A lone tryptophan sits on a strand at this site, among a mix of charged and nonpolar neighbours. It belongs to a WYL domain-containing protein from Brevibacillus laterosporus, possibly just one domain of it, and the binder is a 116-residue nanobody. Every structure and outcome here is an in silico prediction, with binding judged from a model's score for the interface.

The target: MDWLINSEQNGKNLVPFVVELTRDGTRQAKSILDLVRVVEERCDGTGWIDTRIPRTEIPFYAELVWNLGMEAMAKEPQELISYVREKIKKMAEHYQ

The starting nanobody: QVQLVESGGGLVRTGGSLRLSCAASGSTSGINNMKWYRQAPGLQREWIATIYYSGRVSYASSVEGRFTGSRENEETVYLYLNNLEPEDTAVYYCEVKDVYEKVDYWGQGTQVTVSS

This is the structural model for those sequences.
Amino acid sequence: MDWLINSEQNGKNLVPFVVELTRDGTRQAKSILDLVRVVEERCDGTGWIDTRIPRTEIPFYAELVWNLGMEAMAKEPQELISYVREKIKKMAEHYQ
Amino acid sequence: QVQLVESGGGLVRTGGSLRLSCAASGSTSGINNMKWYRQAPGLQREWIATIYYSGRVSYASSVEGRFTGSRENEETVYLYLNNLEPEDTAVYYCEVKDVYEKVDYWGQGTQVTVSS
């Protein structure tokens, strides 16, 4: 879509933030101040986030996703997913 | 420092159609998802649709199947109102959240009146 291409160029300091949530993840995310305004809920109680965030805030949102554990699955941005993967690796090494 | 202007409202007969527009101006670099609300006389403001920056649209159950949202670009969205009923009579508002300032902006609204 043409405006999505132009939007990336015009808003290069913003990145997509896309997360799938379980029922428990949706409930938990709604109790988190920085997520409650962007959480959407399905009829079955599962939820999602589909928004944009400043690139500089990626570590902050990555920690929010981390704290939701297995109740959240980040789909974008890749830099956030990499942050979570690195933390998993470090924790695994810690408990070897 | 974002201004939102809704337009396209008017008087239509039951079963009619309208296209509403919302245009953002000013400091629009933080514009993201844009939402439509409506408020009928004596009622609370009701969420109708969210038009995501990606172009995806999410609808309230009360309007799903009759209303269609679309996004022209970063600053402009539409709401197509089809099969209108008298119960759809309301002032329609758009709202946007600025992701840098974390501030919500609202337009002045556009009146939709559906006659029987």
């Amino acid at each position: 879509m043409d405006w999505l291409i132009n939007s990336e160029q015009n808003g290069k300091n913003l990145v997509p933030f896309v997360v799938e949530l379980t029922r428990d993840g949706t409930r938990q995310a709604k109790s988190i101040l920085d997520l409650v305004r962007v959480v959407e809920e399905r009829c079955d109680g599962t939820g999602w986030i589909d928004t944009r965030i400043p690139r500089t805030e990626i570590p902050f949102y990555a920690e929010l996703v981390w704290n939701l554990g297995m109740e959240a699955m980040a789909k974008e941005p890749q830099e956030l997913i990499s942050y979570v993967r690195e933390k998993i690796k470090k924790m695994a090494e810690h408990y070897q | 420092q974002v201004q939102l202007v809704e337009s396209g409202g008017g008087l239509v007969r039951t079963g009619g159609s309208l296209r509403l527009s919302c245009a953002a101006s000013g400091s629009t670099s933080g514009i993201n998802n844009m939402k439509w609300y409506r408020q009928a006389p004596g009622l609370q403001r009701e969420w109708i649709a969210t038009i995501y920056y990606s172009g995806r649209v999410s609808y309230a159950s009360s309007v799903e199947g009759r209303f269609t949202g679309s996004r022209e670009n970063e600053e402009t969205v539409y709401l197509y109102l089809n099969n209108l009923e008298p119960e759809d009579t309301a002032v329609y508002y758009c709202e946007v959240k600025d992701v840098y300032e974390k501030v919500d902006y609202w337009g002045q609204g556009t009146q939709v009146t559906v006659s029987s």

Numbering runs straight along each chain, with no antibody scheme. The starting design, our first baseline, has no reliable modelled position on the target.

What does Asn32Phe do in the binder's CDR1? The variant is inferior by the score. Neither version docks convincingly, so there are no trustworthy contacts to explain the difference.

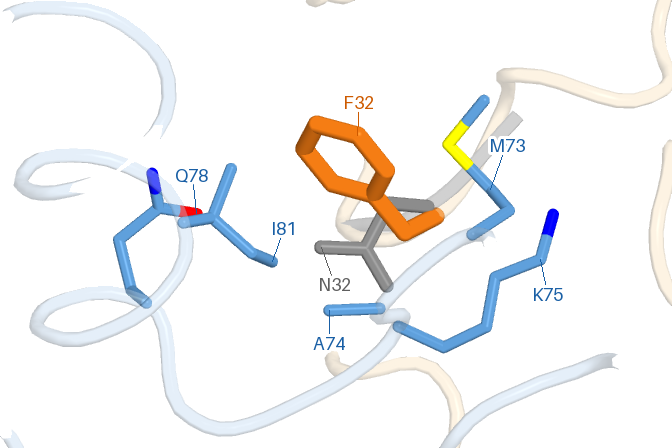
Asn32Phe, with the old binder laid onto the new pose near target Met73, Lys75 and Gln78; close-ups show old side chains in gray, new ones in orange and target residues in blue. Each close-up shows one of several predicted models, with close polar atoms joined by dashes; the text goes by what most predictions agree on, which may be fewer bonds.

How about Asn32Asp at the same position? It is predicted to bind far more tightly and becomes the baseline. A definite pose appears, with Asp32 lying against the target's strand residues Thr51 and Arg52. It hydrogen-bonds to Thr51 and to the Arg52 backbone, and forms a salt bridge with the arginine's side chain. Asparagine and aspartate are nearly the same shape, so the new negative charge probably settles the pose.

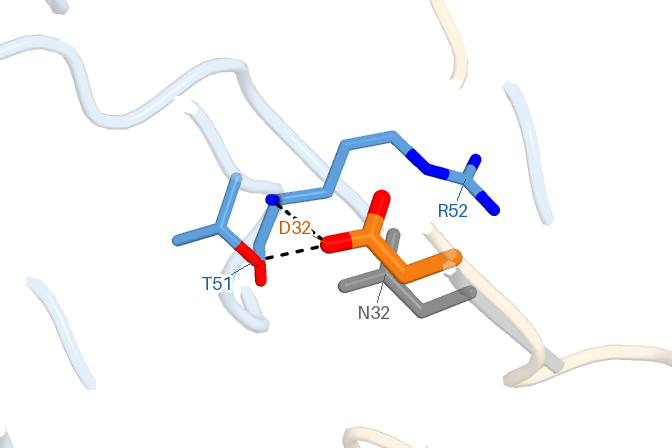
Asn32Asp beside target Thr51 and Arg52.

What happens when Asp32Gly removes that side chain? The modelled interface deteriorates sharply. Glycine has nothing to offer the target's Thr51 and Arg52, and the docking becomes uncertain again, suggesting that this position anchors the complex.

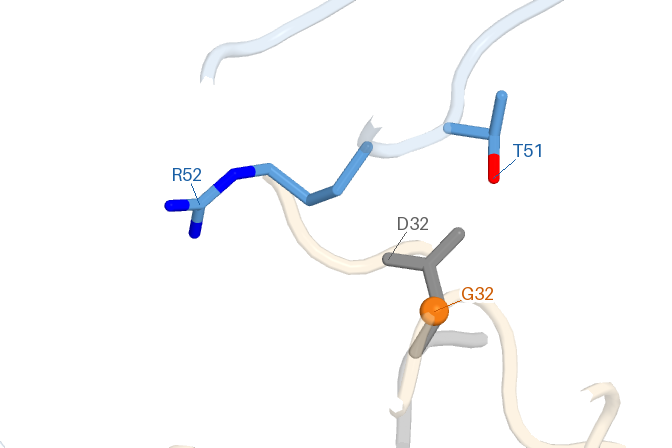
Asp32Gly, shown with target Thr51 and Arg52.

How do Ser54His in CDR2 and Asp98Ile in CDR3 fare together? They are expected to hurt badly. In the baseline, the binder's Ser54 makes no lasting contact and its Asp98 only grazes the target's Arg37, yet the variant has no dependable pose. Those slight contacts don't explain the loss, and either swap could be responsible.

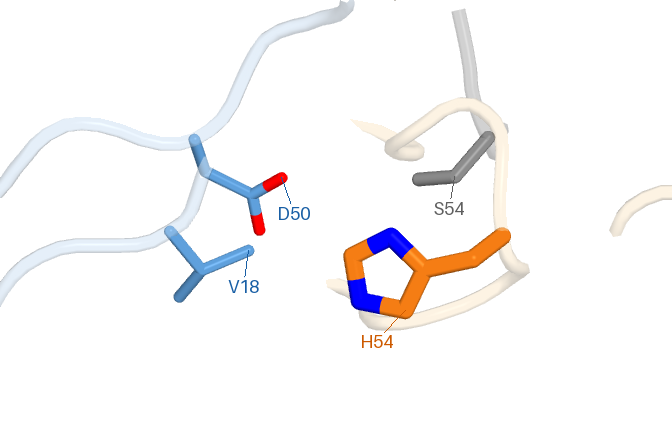
Ser54His, shown with target Val18 and Asp50.

What comes of pairing Asp32Val with Lys97Tyr in CDR3? The modelled interface improves, and both swaps join the baseline. Val32 gives up the aspartate's polar bonds but still nestles against the target's Thr51 and Arg52. Lys97 had held a positive charge near the target's loop residue Arg37, whereas neutral Tyr97 rests against both that arginine and neighbouring Val38.

Elsewhere, the binder's Tyr52 gains a hydrogen bond and packing with target Glu40. Its Lys35 loses a salt bridge to that glutamate, and its Ile31 loses a backbone hydrogen bond to target Arg52. Relief of charge repulsion is a plausible benefit, though the swaps can't be credited separately. In this setting, at least, position 32 can do without a charge.

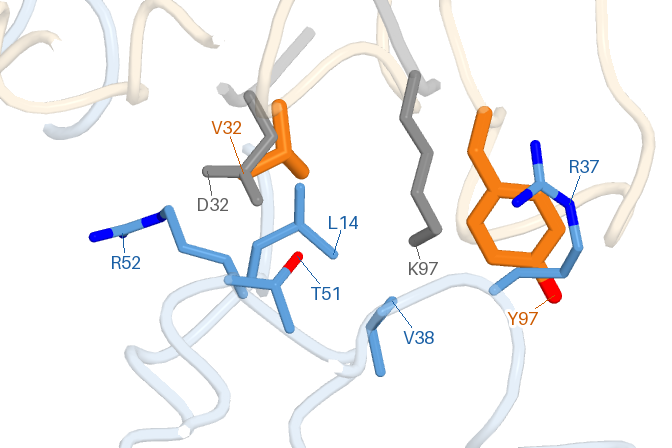
Asp32Val and Lys97Tyr with target Arg37, Val38, Thr51 and Arg52.

What does Tyr97Leu change? The score hardly moves, so tyrosine stays. Leucine keeps the contact with target Arg37 but not Val38. The backbone of the binder's Lys102 gains a hydrogen bond to Arg37, while its Tyr52 stops packing against target Glu40. An aromatic ring seems unnecessary at position 97, where another bulky, uncharged side chain serves about as well.

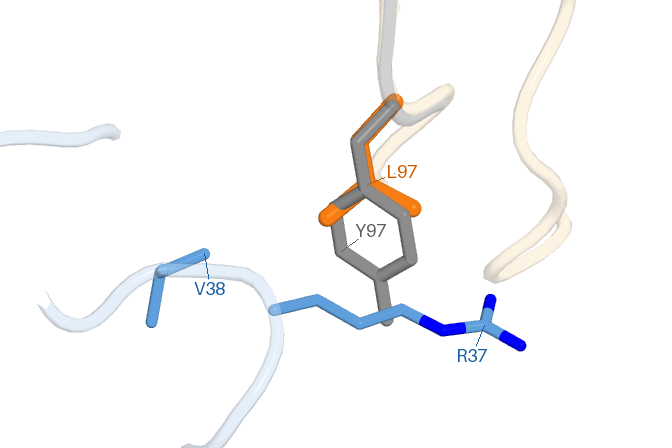
Tyr97Leu beside target Arg37 and Val38.

Does Ser54Gly make a difference in CDR2? Predicted binding is about the same, and the serine is kept. Neither residue touches the target consistently, which fits the result. A new backbone hydrogen bond from the binder's Glu72 to target Trp3 brings no evident gain.

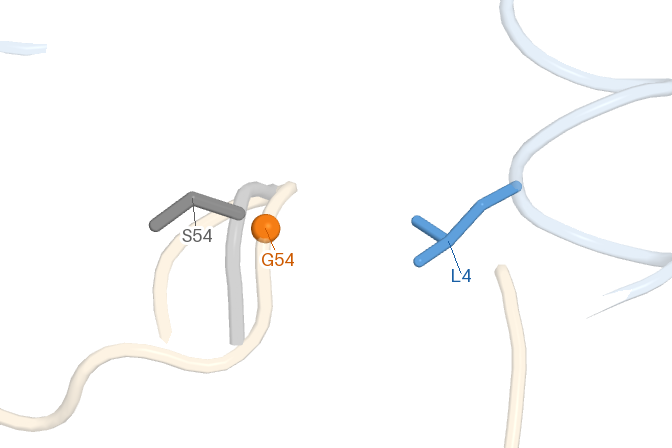
Ser54Gly, shown with target Leu4.

What about two CDR3 swaps, Tyr97His and Val99Ile? This variant is predicted to bind far more weakly. The baseline sets Tyr97 against the target's Arg37 and Val38, and Val99 against its Leu14, but the variant cannot be placed with confidence. Histidine is more polar than tyrosine and isoleucine is larger than valine; either might upset the loop's fit.

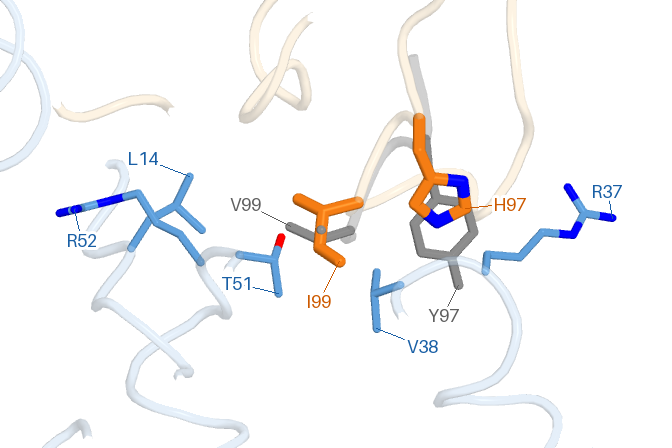
Tyr97His and Val99Ile with target Leu14, Arg37 and Val38.

How does CDR3 respond to Tyr100Pro? The variant is roughly level by the score and is not adopted. Tyr100 covers the target's nonpolar Leu14 and Pro54, while proline reaches only Pro54. The binder's Val99 shifts from target Leu14 to Ile53, and its Tyr52 loses packing with Glu40. Meanwhile, binder Lys35 and Lys102 form salt bridges with target Glu40 and Asp34, respectively. The gains and losses may simply cancel.

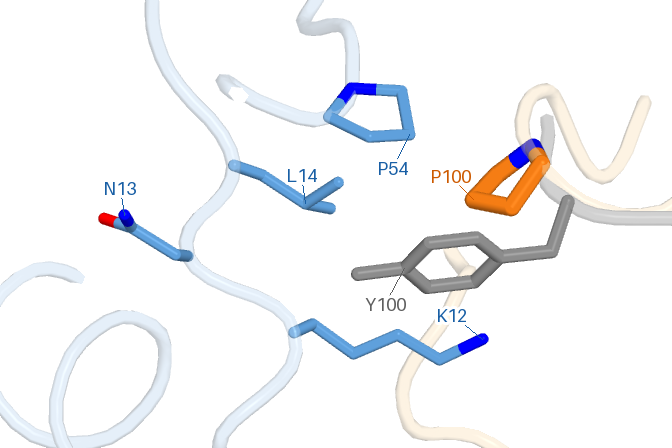
Tyr100Pro near target Asn13, Leu14 and Pro54.

What follows from Thr50Asn in CDR2 together with Tyr97Gln? The modelled interface deteriorates greatly. The binder's position 50 trades packing against target Glu40 for a hydrogen bond, and its Tyr52 also loses packing there. Gln97 still meets target Arg37 but misses Val38, and binder Lys35 gains a hydrogen bond to the Arg37 backbone.

Leucine also missed Val38 without penalty, so that loss is unlikely to be the whole story. Burying two polar amides may cost more than the new hydrogen bonds repay, although neither swap is tested alone.

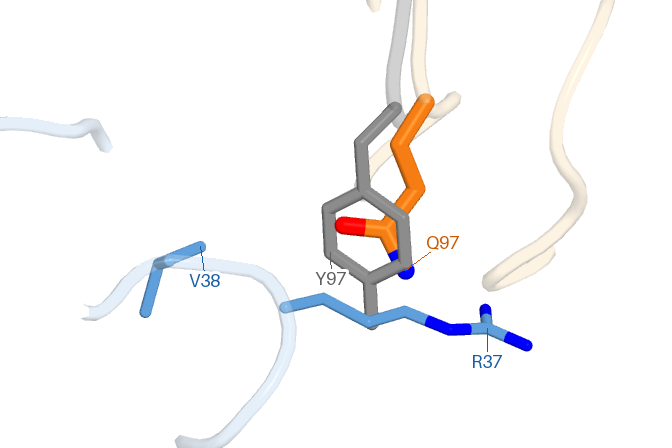
Tyr97Gln beside target Arg37 and Val38.

Where do Ile31Val in CDR1 and Asp104Ile in CDR3 lead? The pair is superior by the score and enters the baseline. The binder's position 31 makes no persistent contact with either side chain. At 104, a salt bridge to target Arg37 gives way to packing against the same residue. Arginine has a hydrocarbon stem that can suit a nonpolar partner, and exposed salt bridges often add little. That could explain the gain, but an indirect effect of Val31 remains possible.

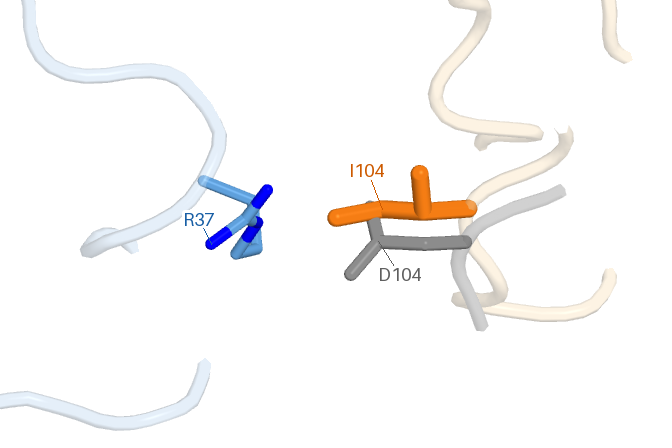
Asp104Ile beside target Arg37.

What is the effect of Tyr52Ala in CDR2? It is predicted to bind more tightly, giving a new baseline. The tyrosine had hydrogen-bonded to the target's Glu40 and Trp48, the site's tryptophan, and leaned on Trp48 and Asp50. Alanine retains only the Asp50 contact, and binder Tyr97 loses touch with target Val38.

Other binder residues make up ground, however. Asn33 now packs against target Thr51, Ser54 hydrogen-bonds to Asp50, and Lys35 hydrogen-bonds to the Arg37 backbone. Removing the large ring probably lets its neighbours sit closer to the target's strands.

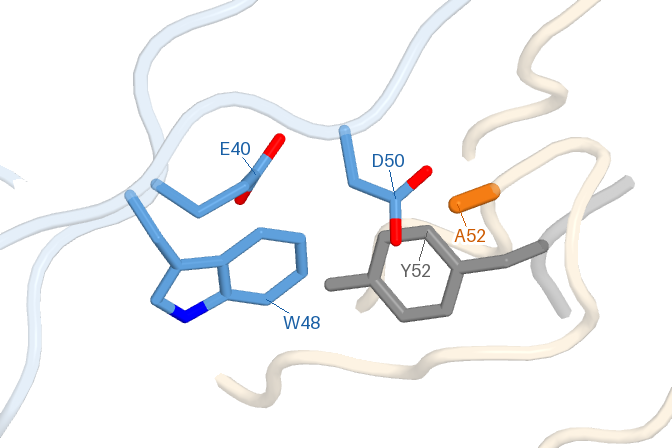
Tyr52Ala with target Glu40, Trp48 and Asp50.

How do Asn33Arg in CDR1 and Tyr100Ser in CDR3 perform? The variant is far inferior by the score. Asn33 had hydrogen-bonded to the target's Asp50 backbone and rested on Thr51; the longer arginine bonds to the Arg37 backbone instead. Ser100 only brushes target Leu14 and Pro54, which tyrosine had covered.

The binder's Val32, Lys35 and Arg56 lose contacts with target Thr51, Arg37 and Asp50, respectively, and fresh packing by its Ala52, Tyr97 and Val99 fails to compensate. A disturbed fit along the strand and an uncovered nonpolar patch could both contribute.

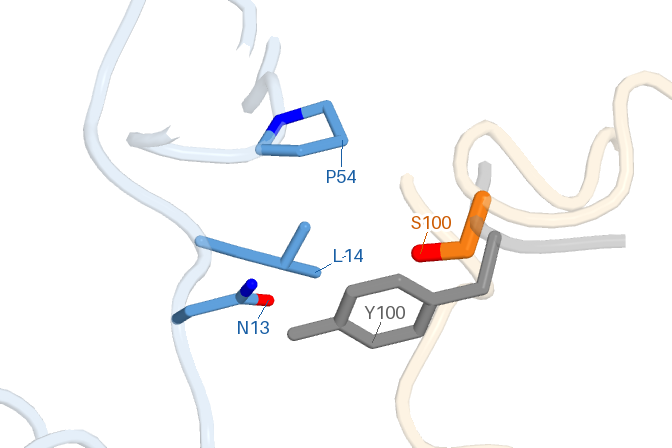
Tyr100Ser near target Asn13, Leu14 and Pro54.

What do the adjacent CDR2 swaps Ala52Val and Tyr53Lys bring? Together they are expected to hurt. Val52 keeps the contact with target Asp50 and adds Trp48, but binder Asn33 loses its packing on Thr51, a contact it also lacked with tyrosine at 52. Lys53 lies against target Arg52 as Tyr53 did, now placing two positive charges side by side. Crowding, repulsion or both may be at work.

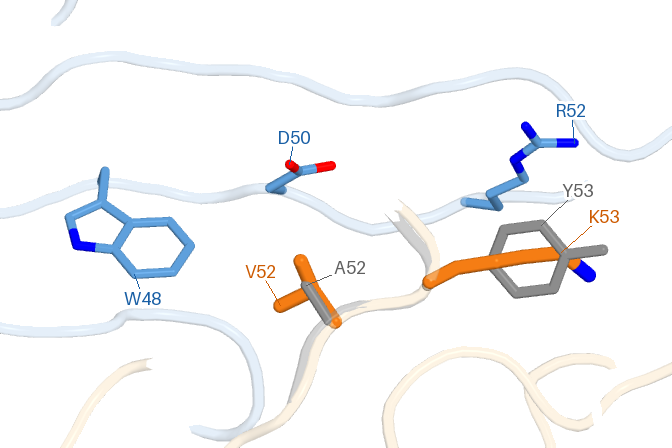
Ala52Val and Tyr53Lys, with the old binder laid onto the new pose, beside target Trp48, Asp50 and Arg52.

What results from Ser54Trp in CDR2 plus Glu95Leu in CDR3? Predicted binding is much weaker. Trp54 replaces the serine's hydrogen bond to target Asp50 with packing across Leu4, Pro16, Asp50 and Arg52. Glu95 had only skimmed target Arg37, and Leu95 makes no stable contact.

Despite new contacts from the binder's Lys35, Ala52 and Asn73, its Asn33 and Ser58 lose their packing on target Thr51 and Glu40. The big ring may push the binder out of register. That fits glycine being tolerated at 54 and the histidine variant faring poorly, but both larger residues arrive with a second swap.

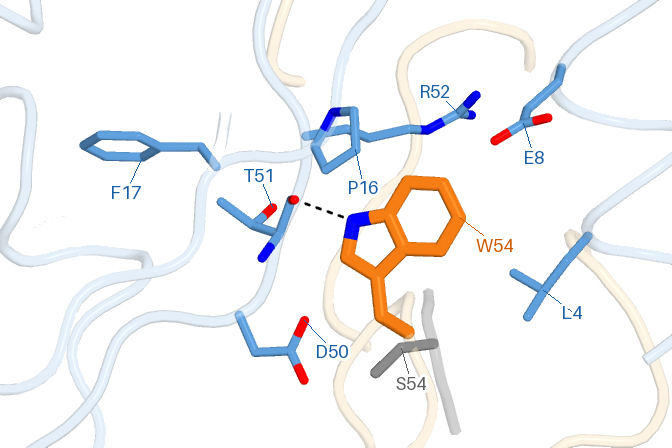
Ser54Trp among target Leu4, Pro16, Asp50 and Arg52.

Does Ser29Asp matter in CDR1? The modelled interface is essentially unchanged, and the baseline stands. Both side chains make only glancing contact with target Leu14, so the added charge apparently finds little to interact with.

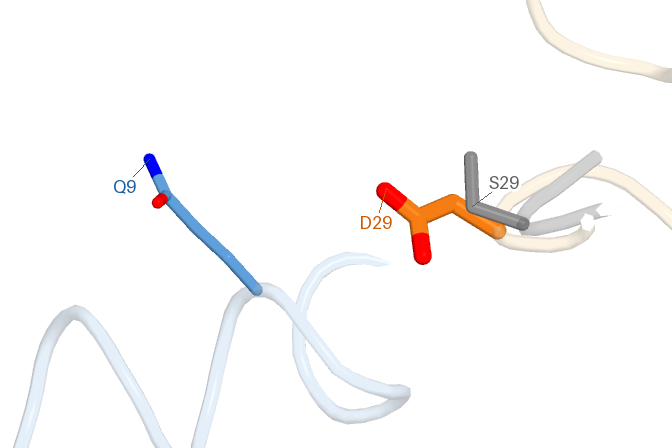
Ser29Asp, shown with target Gln9.

The best design overall is the one reached with Tyr52Ala, which also carries Ile31Val, Asn32Val, Lys97Tyr and Asp104Ile. It is far superior to the start by the score, with a confidently predicted interface.

Its sequence: QVQLVESGGGLVRTGGSLRLSCAASGSTSGVVNMKWYRQAPGLQREWIATIAYSGRVSYASSVEGRFTGSRENEETVYLYLNNLEPEDTAVYYCEVYDVYEKVIYWGQGTQVTVSS

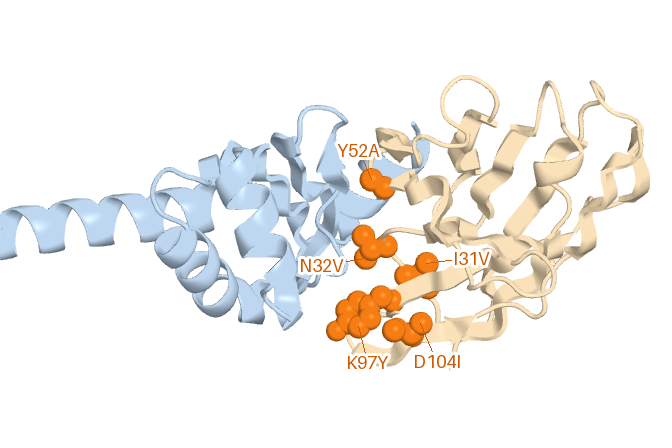
The final complex, with the target in pale blue, the binder in pale orange and side chains that differ from the start as orange spheres.

For this target, the predictions favor a close fit along the strand bearing Asp50, Thr51 and Arg52. The binder's position 32 needs a compact partner for the last two: aspartate establishes the pose, and valine serves alongside Tyr97. The favored arrangement has Asn33 bonding to the strand's backbone, a small alanine at binder position 52, Tyr53 against the arginine and Ser54 bonding to Asp50. Nearby, binder Thr50 and Ser58 hydrogen-bond to target Glu40, while Arg56 lies on Trp48 and forms a salt bridge with Glu20.

In CDR3, the predictions favor bulky, uncharged side chains against target Arg37: tyrosine or leucine at 97 and isoleucine at 104. Binder Val99 and Tyr100 cover the target's Leu14 and Pro54, with proline tolerated at 100, and Lys102 pairs with target Glu57.

Glycine and phenylalanine at binder position 32 are best avoided, as is tyrosine at 52. On the less certain evidence of paired swaps, so are large residues at 33 and 54, histidine or glutamine at 97, serine at 100, and lysines next to the target's Arg37 or Arg52 side chains.